# Fitting an antibody to the loops of an archaeal NYN domain

A surface rich in charges, amides and exposed backbone is awkward to bind, because polar groups that lose their water need new partners. This site on an archaeal NYN domain-containing protein posed that problem, with a tyrosine and several aliphatic side chains set among polar loops.

Target sequence: MFEKFKGKLESIVKNRKDANLAVFVDGPNILRKELNVDLAEIKRLLSKYGKIKIGKVFLNQYANNKLIEAVVNQGFESVVTVGDIDVSMAADAVEAVYNPAVQAIAFVTRDSDFLPAIVKAKRNGKETIVVLVEESSAAALKNNADHVIVLKKS

Starting antibody Fv: VH: EVQLVESGPGLVKPSETLSLTCTVSRFSLDNSLLTWIRQPPGKGLEWIGGIILGRPAAYSSWAKSRVTISVDTSKNQFSLKLSSVTAADTAVYYCARGEPPDYMISYMFDLWGQGTLVTVSS VL: DIQMTQSPSSLSASVGDRVTITCQSIKSVGSYDLGWYQQKPGKAPKLLIYEADNLESGVPSRFSGSGSGTDFTLTISSLQPEDFATYYCAGLDAHISLFTFGQGTKVEIK

Predicted starting complex, target first:
């Protein structure tokens, strides 16, 4: 029991100290007024898993300038996407899978569309984190990610 | 009050380009979802496309090969060009505005022009 | 693209009746991505309900919206003579930036 707890603690400290993290945020599913999601809180929660080296928030063509500014002010790159956000986000995530400077990959989303990217990341030795809004979201993501964070709903 | 007014030719020949302008008064084109919607006679509403100033326009699947939406801020106008028209393009054309969101909130079409009938002669 | 199907296509009702119109999509729509519109003959549409269940300013309280996921409902609690019109739902697929209208529901007063 003690040895299991000690090993878990050491793993957490090592990941924070040594890991570069890529973070991909599914803007249309996450950055909604009714969800009250705070990008600063997401950054704090993910800091336990490493330093954010790549932080991208994917937005649709209707993203206004106030939203883009808020994203940039939180230290994320805003990616205004023409076409399907899921395709663009998955492509960038796969690029991060093969980036030797990246040790951990986090997906901030509400659905399971990114399961193939998670599986590929794990097969390439990357630590995987999924940030969900609600406990009931995306059971397949929960079962395949190394770490799951559920944001408080209100 | 805030108004949107469609203008353009009421009659267009087949294979030509339908060209419409929406003139806006008493609100800024900035941070509004500027939208074109049409309604063929006796049929339902059909979304064509929309644009936020400074961004690429979004189009319905049927529209994206034939439609261009653009904005002219110096005239407080936005426009629709629909190329290669046929009789199926005969409709009442509306311009509309969506409210600016804080965060990824669905744009609602809260203000509409009165509509203009465009007939494709055939 | 999202396909939005309204039911019924038309209905006849008496003044004072409770009227229910449904809107169903093939793909899940966020409840904040759905609106309801009223169109009277010869007029432009008018926004009634935004974000699935919020009443637009100036719309009578007899109108209400509900639903989530794939199924949404517009209700008129006590139909008035001025409520005969065609009603449309519209949904946004925020991942591809596409709006879609339902085919409409015509409400006629008996």
């Amino acid at each position: 029991m003690f040895e299991k707890f000690k090993g878990k603690l050491e793993s957490i400290v090592k990941n924070r100290k040594d890991a570069n993290l890529a973070v991909f945020v599914d803007g249309p599913n996450i950055l909604r007024k009714e969800l009250n999601v705070d990008l600063a809180e997401i950054k704090r929660l993910l800091s336990k898993y490493g330093k954010i080296k790549i932080g991208k928030v994917f937005l649709n063509q209707y993203a206004n300038n106030k939203l883009i500014e808020a994203v940039v002010n939180q230290g994320f790159e805003s990616v205004v996407t023409v076409g399907d956000i899921d395709v663009s986000m998955a492509a960038d995530a796969v690029e991060a899978v093969y980036n030797p400077a990246v040790q951990a990959i986090a997906f901030v989303t509400r659905d399971s569309d990114f399961l193939p990217a998670i599986v590929k990341a794990k097969r390439n030795g990357k630590e995987t984190i999924v940030v969900l809004v609600e406990e009931s979201s995306a059971a397949a993501l929960k079962n395949n990610a190394d770490h799951v964070i559920v944001l408080k709903k209100s | 009050e805030v108004q949107l007014v469609e203008s353009g030719p009421g009659l267009v020949k087949p294979s030509e380009t339908l060209s419409l302008t929406c003139t806006v008064s008493r609100f800024s084109l900035d941070n509004s979802l500027l939208t074109w919607i049409r309604q063929p006679p006796g049929k339902g509403l059909e979304w064509i496309g929309g644009i936020i100033l400074g961004r690429p326009a979004a189009y319905s699947s049927w529209a994206k090969s034939r439609v261009t939406i653009s904005v002219d801020t110096s005239k407080n106008q936005f426009s629709l060009k629909l190329s290669s028209v046929t009789a199926a393009d005969t409709a009442v054309y509306y311009c509309a505005r969506g409210e600016p969101p804080d965060y990824m909130i669905s744009y609602m079409f809260d203000l509409w022009g009165q509509g203009t009938l465009v007939t494709v002669s055939s | 693209d999202i396909q939005m199907t309204q039911s019924p296509s038309s209905l006849s009702a008496s003044v004072g009746d409770r009227v229910t119109i449904t809107c169903q999509s093939i793909k899940s729509v966020g409840s904040y991505d759905l609106g309801w519109y009223q169109q009277k003959p010869g007029k432009a549409p008018k926004l009634l309900i935004y974000e699935a269940d919020n009443l637009e300013s100036g719309v009578p309280s007899r109108f209400s919206g509900s639903g989530s996921g794939t199924d949404f409902t517009l209700t008129i609690s006590s139909l008035q003579p001025e409520d005969f019109a065609t009603y449309y739902c519209a949904g946004l697929d925020a991942h591809i930036s596409l709006f879609t209208f339902g085919q409409g529901t015509k409400v006629e007063i008996k």

All structures and binding changes here were predicted by a computational model, not observed experimentally. Residues are numbered sequentially along each chain, without an antibody numbering scheme.

At the start, target Y62 was surrounded by heavy-chain L33, I52, A58 and Y107 and light-chain L92, S97 and F99. Light-chain H95 reached target D26, N29 and I85, while light-chain D33 formed a salt bridge with target R32. Each round applied two script-chosen changes to the running best.

## The residues around target Y62

Round 1 combined heavy-chain L33D and R55H and ranked far worse than the start. L33 had rested against target Y62, and R55 had hydrogen-bonded to target N65 and the A63 backbone. The variant could not be placed reliably, so its contacts were unknown. Burying a carboxylate beside the tyrosine was plausibly costly, though the shorter histidine may also have missed arginine's partners.

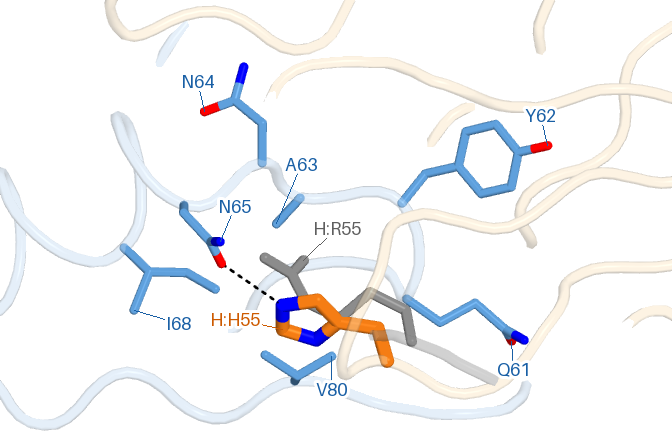
Heavy-chain R55H near target A63, N64 and N65, with the old side chain gray, the new one orange and target residues blue. Throughout, dashed lines are the polar contacts of just the one model drawn; the discussion ignores those that don't recur across predictions.

In round 2, heavy-chain P101S with light-chain S97L was computed to be strongly unfavorable. The P101 backbone had hydrogen-bonded to target N64, while S97 had nestled against target Q61 and Y62, hydrogen-bonding to both. No dependable complex emerged. Leucine may have been too large for the serine's space, but the two effects could not be separated.

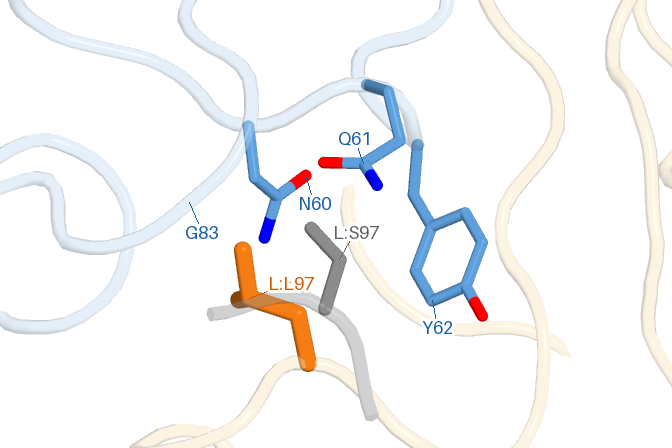
Light-chain S97L beside target N60, Q61 and Y62.

Heavy-chain M104F and light-chain S97Y, in round 3, made binding far less likely, by the model. M104 had contacted target P28, N60 and L67, and the variant's arrangement was too uncertain to read. Like round 2, this put a bulky residue at light-chain 97, suggesting crowding against target Q61 and Y62. The starting design remained the running best.

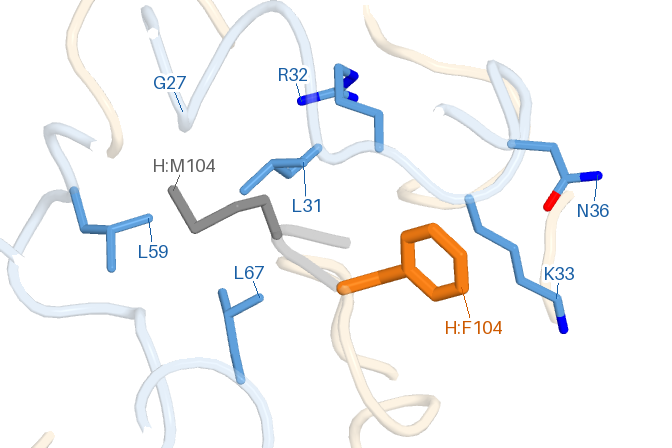
Heavy-chain M104F among target L31, R32, K33 and L67.

Round 4 introduced light-chain I96T and S97A, ranked better, and became the running best. T96 kept isoleucine's contact with target D84, perhaps offering that acid a more suitable polar neighbor. A97 gave up serine's hydrogen bond to the target Q61 backbone but kept its own backbone bond to Y62 and fitted against N60, Q61 and Y62. Heavy-chain P56 also lost its backbone bond to target Q61. Neither change could be credited alone, but the serine hydroxyl appeared dispensable.

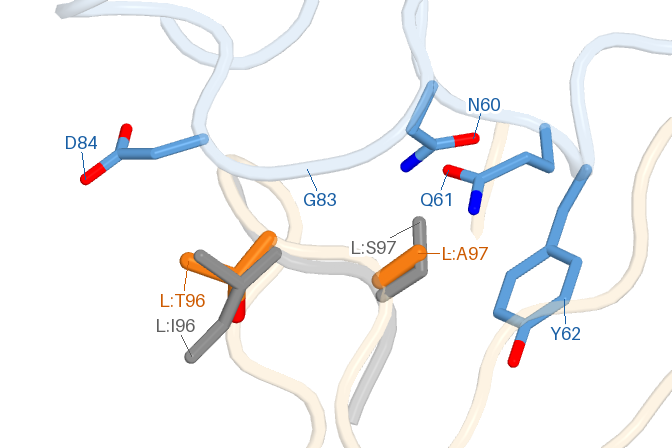
Light-chain S97A and I96T with target N60, Q61, Y62 and D84.

The pairing of heavy-chain Y107L and light-chain A94F in round 5 ranked far worse. Y107 had leaned on target Y62 and hydrogen-bonded to its backbone, while A94 had touched target P28 and made a backbone bond to N60. With no trustworthy structure, both the loss of tyrosine's interactions and the forcing of a ring into alanine's space remained possible causes.

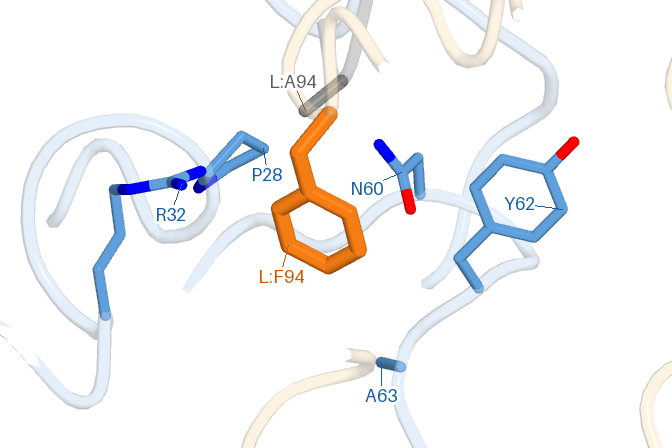
Light-chain A94F near target P28, R32 and N60.

## The heavy-chain loops and their light-chain neighbors

Round 6, heavy-chain R55P with P101G, was computed to be favorable, and both changes were carried forward. In CDR-H2, P55 traded arginine's hydrogen bonds to target A63 and N65 for packing against Q61 and V80. In CDR-H3, G101 lost the backbone bond to target N64 and only grazed it. Meanwhile, heavy-chain I52 gained contacts with target A63 and N64, and heavy-chain P56 recovered its bond to target Q61. A closer fit of CDR-H2 may have outweighed the lost bonds.

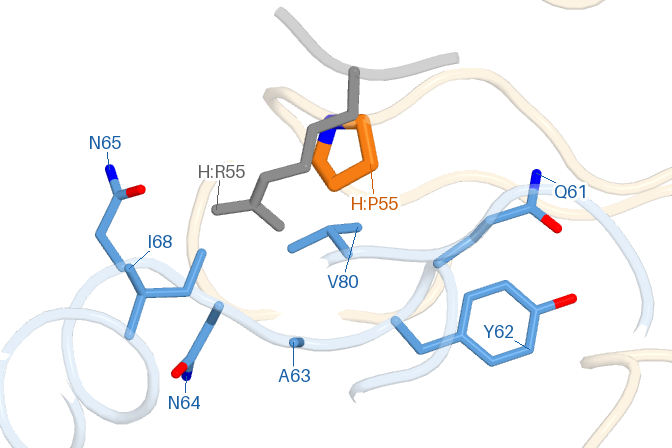
Heavy-chain R55P with target Q61, A63, N65 and V80.

With heavy-chain I52Q and light-chain T96W, the round 7 design was far less likely to bind, by the model. Q52 retained target Y62 but lost A63 and N64, suggesting that a flexible amide filled this spot less well than a branched hydrocarbon. W96 touched target G83 as well as D84, and light-chain H95 gained a hydrogen bond to target D86. These extra contacts did not rescue the pair.

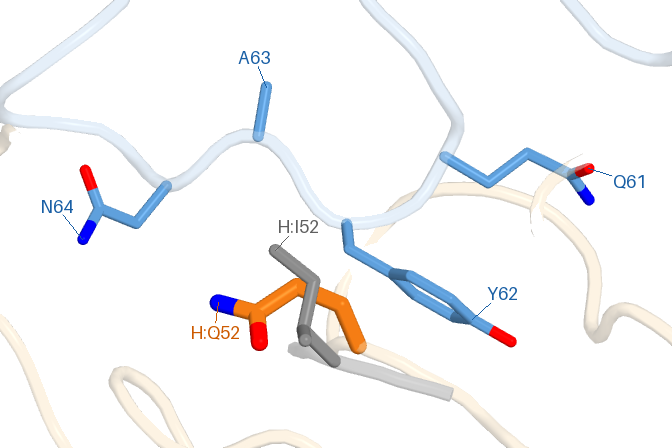
Heavy-chain I52Q beside target Y62, A63 and N64.

Round 8 tried heavy-chain I51S and light-chain Y32R and ranked about the same, so neither was kept. I51 had only brushed target Y62, and serine made no lasting contact. The new arginine kept tyrosine's contact with target E34 but not K33. Elsewhere, heavy-chain N31 met target N64 and heavy-chain Y103 met target K33, so small gains and losses may have cancelled.

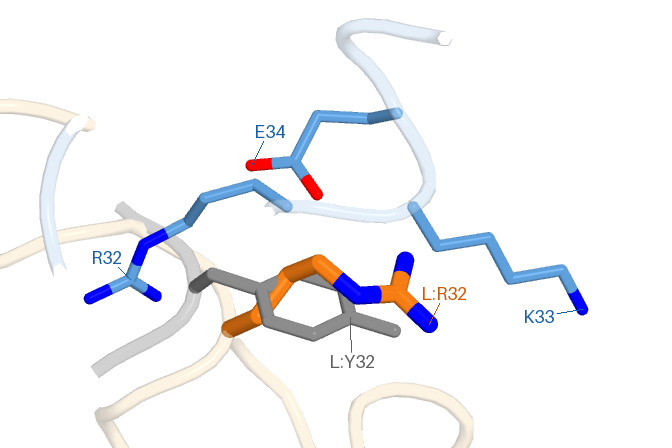
Light-chain Y32R next to target R32, K33 and E34.

Heavy-chain I52L plus light-chain L92M ranked worse in round 9. M92 made fuller contact with target Y62 than leucine had, but L52 held only Y62, losing target A63 and N64. Leucine and isoleucine are similarly hydrophobic but branch at different carbons, so shape probably mattered at heavy-chain 52.

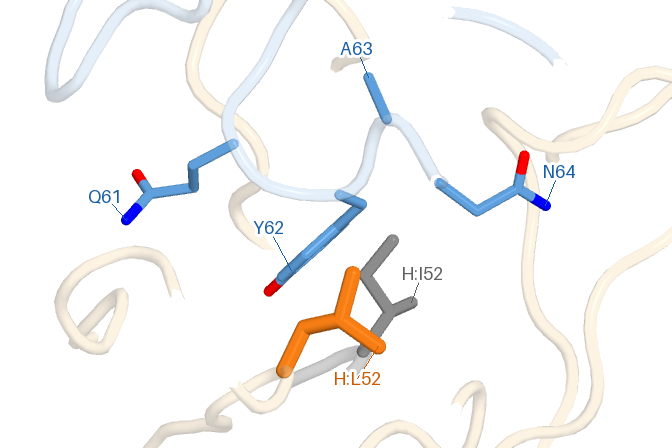
Heavy-chain I52L alongside target Y62, A63 and N64.

In round 10, heavy-chain P55R and light-chain A94S were computed to be unfavorable. Arginine regained its hydrogen bonds to target A63 and N65, but proline's contacts with Q61 and V80 disappeared, and heavy-chain I52 lost target A63 and N64. S94 kept the backbone bond to target N60 and added contact with P28, while heavy-chain A58 and light-chain A97 picked up target Q61. The result suggested that the CDR-H2 packing was worth more than these additions, although serine could have carried its own cost.

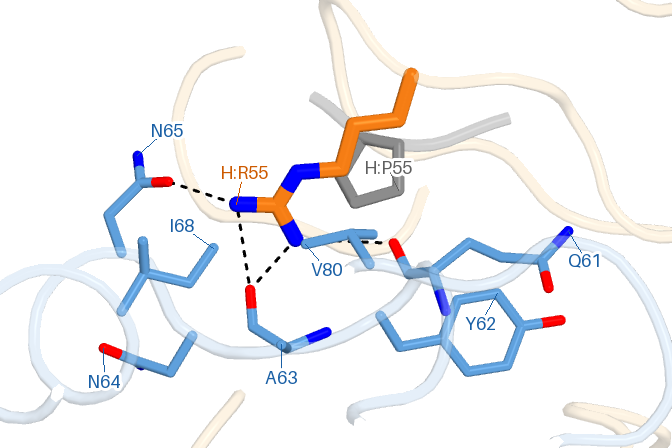
Heavy-chain P55R near target Q61, A63, N65 and V80.

Round 11 joined heavy-chain I52L with P55Y and ranked far worse. L52 again touched only target Y62, and Y55 reached target V80 but not Q61. New contacts formed elsewhere, including heavy-chain I105 with target L67 and a hydrogen bond from light-chain Y32 to the target E34 backbone. Disturbing two CDR-H2 positions at once may explain why the drop exceeded that of round 9.

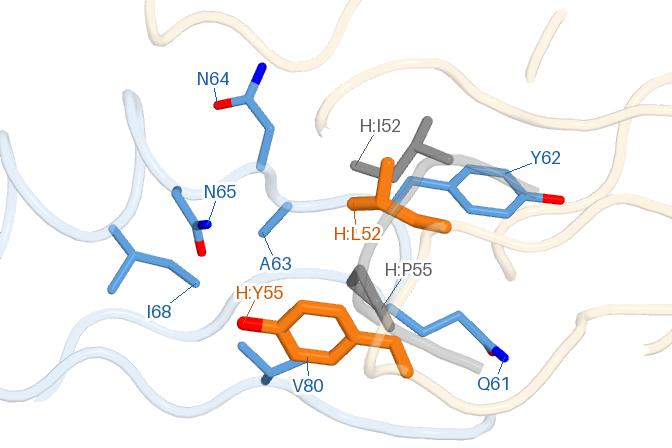
Heavy-chain I52L and P55Y with target Q61, Y62, A63, N64 and V80.

## CDR-L1, CDR-H3 and the charged flanks

Heavy-chain L33R and light-chain Y32K left the round 12 design far less likely to bind, by the model. Leucine had contacted target Y62, and tyrosine had lain against target K33 and E34. The model settled on no reliable arrangement. Since light-chain 32 had accepted a positive charge in round 8, suspicion fell mainly on the charge at heavy-chain 33, echoing round 1.

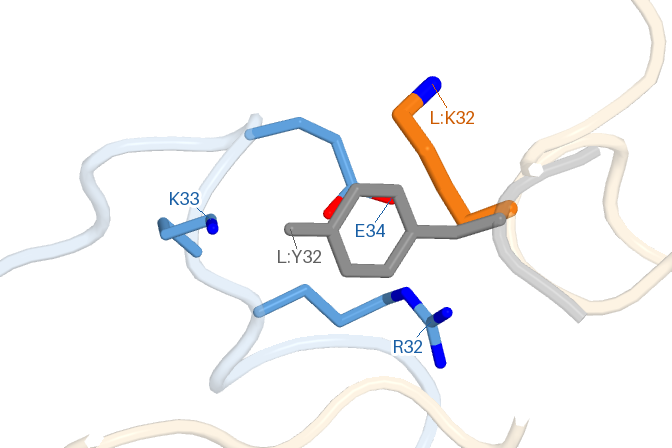
Light-chain Y32K, laid onto the earlier design's pose, near target R32, K33 and E34.

Round 13 paired heavy-chain P55R with D102G and ranked worse. Arginine made the same exchange as in round 10, and heavy-chain I52 again lost target A63 and N64. D102 had provided a salt bridge to target K66 and a backbone bond to N64, whereas glycine merely skimmed target K33. Either loss could have mattered, despite added contacts from heavy-chain I105 to target L67 and light-chain A97 to target Q61.

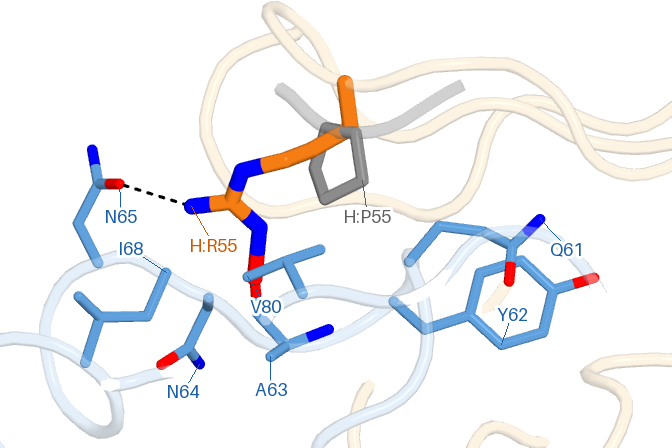
Heavy-chain P55R beside target Q61, A63, N64, N65 and V80.

In round 14, heavy-chain M104F with light-chain G30N ranked better and became the running best. M104 had by then been only loosely touching target L31, K33 and L67, whereas phenylalanine packed against all of them and R32. The ring probably suited the leucines and the hydrocarbon stems of the basic residues. Where glycine had made no steady contact, N30 lay against target R32 and hydrogen-bonded to it, although light-chain Y32 lost target K33. Neither change was isolated, but the result suggested that round 3 had suffered from light-chain S97Y or from the different surrounding sequence.

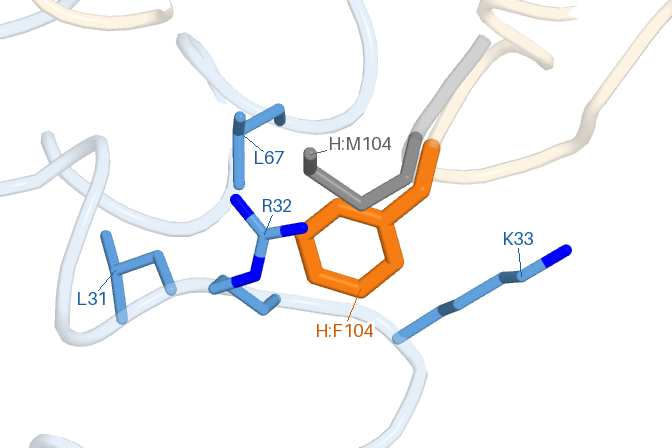
Heavy-chain M104F with target L31, R32, K33 and L67.

## The whole interface

The overall best came from round 14 and ranked far better than the start, with a confidently predicted interface. It carried heavy-chain R55P, P101G and M104F and light-chain G30N, I96T and S97A.

Final sequence: VH: EVQLVESGPGLVKPSETLSLTCTVSRFSLDNSLLTWIRQPPGKGLEWIGGIILGPPAAYSSWAKSRVTISVDTSKNQFSLKLSSVTAADTAVYYCARGEPGDYFISYMFDLWGQGTLVTVSS VL: DIQMTQSPSSLSASVGDRVTITCQSIKSVNSYDLGWYQQKPGKAPKLLIYEADNLESGVPSRFSGSGSGTDFTLTISSLQPEDFATYYCAGLDAHTALFTFGQGTKVEIK

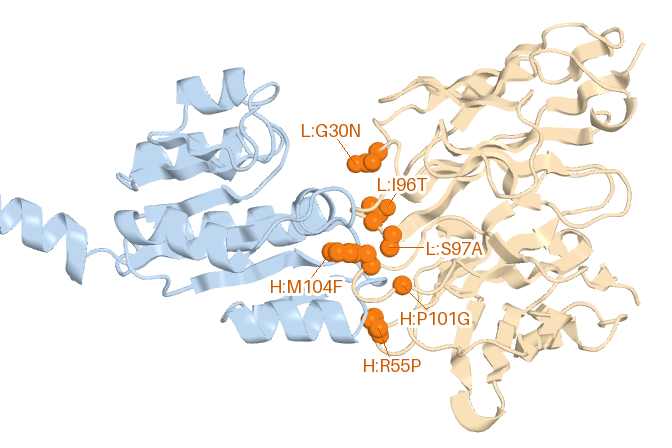
The whole final complex, with the target pale blue, the binder pale orange and side chains that differ from the start as orange spheres.

The predictions favored a largely nonpolar enclosure for target Y62, built from heavy-chain L33, I52, A58, I105 and Y107 and light-chain A97 and F99. In CDR-H2, they preferred isoleucine at 52 and proline at 55, together covering target Q61 through N64 and V80. An aromatic ring at heavy-chain 104, paired with an amide at light-chain 30, suited the patch around target R32, and threonine at light-chain 96 sat beside target D84.

Around that core, the best model matched charges: heavy-chain D102 with target K66, and light-chain D33 and E51 with target R32 and K33, respectively. Light-chain H95 held target D26 and I85, though it was never varied.

The predictions disfavored designs with a charge at heavy-chain 33, bulk at light-chain 94, 96 or 97, or replacements for heavy-chain I52, P55, D102 or Y107. Because changes always came in pairs, the repeated patterns at heavy-chain 33, 52 and 55 and light-chain 97 were the firmest guides. Along the target's Y62 loop, a close fit appeared to count for more than extra side-chain hydrogen bonds.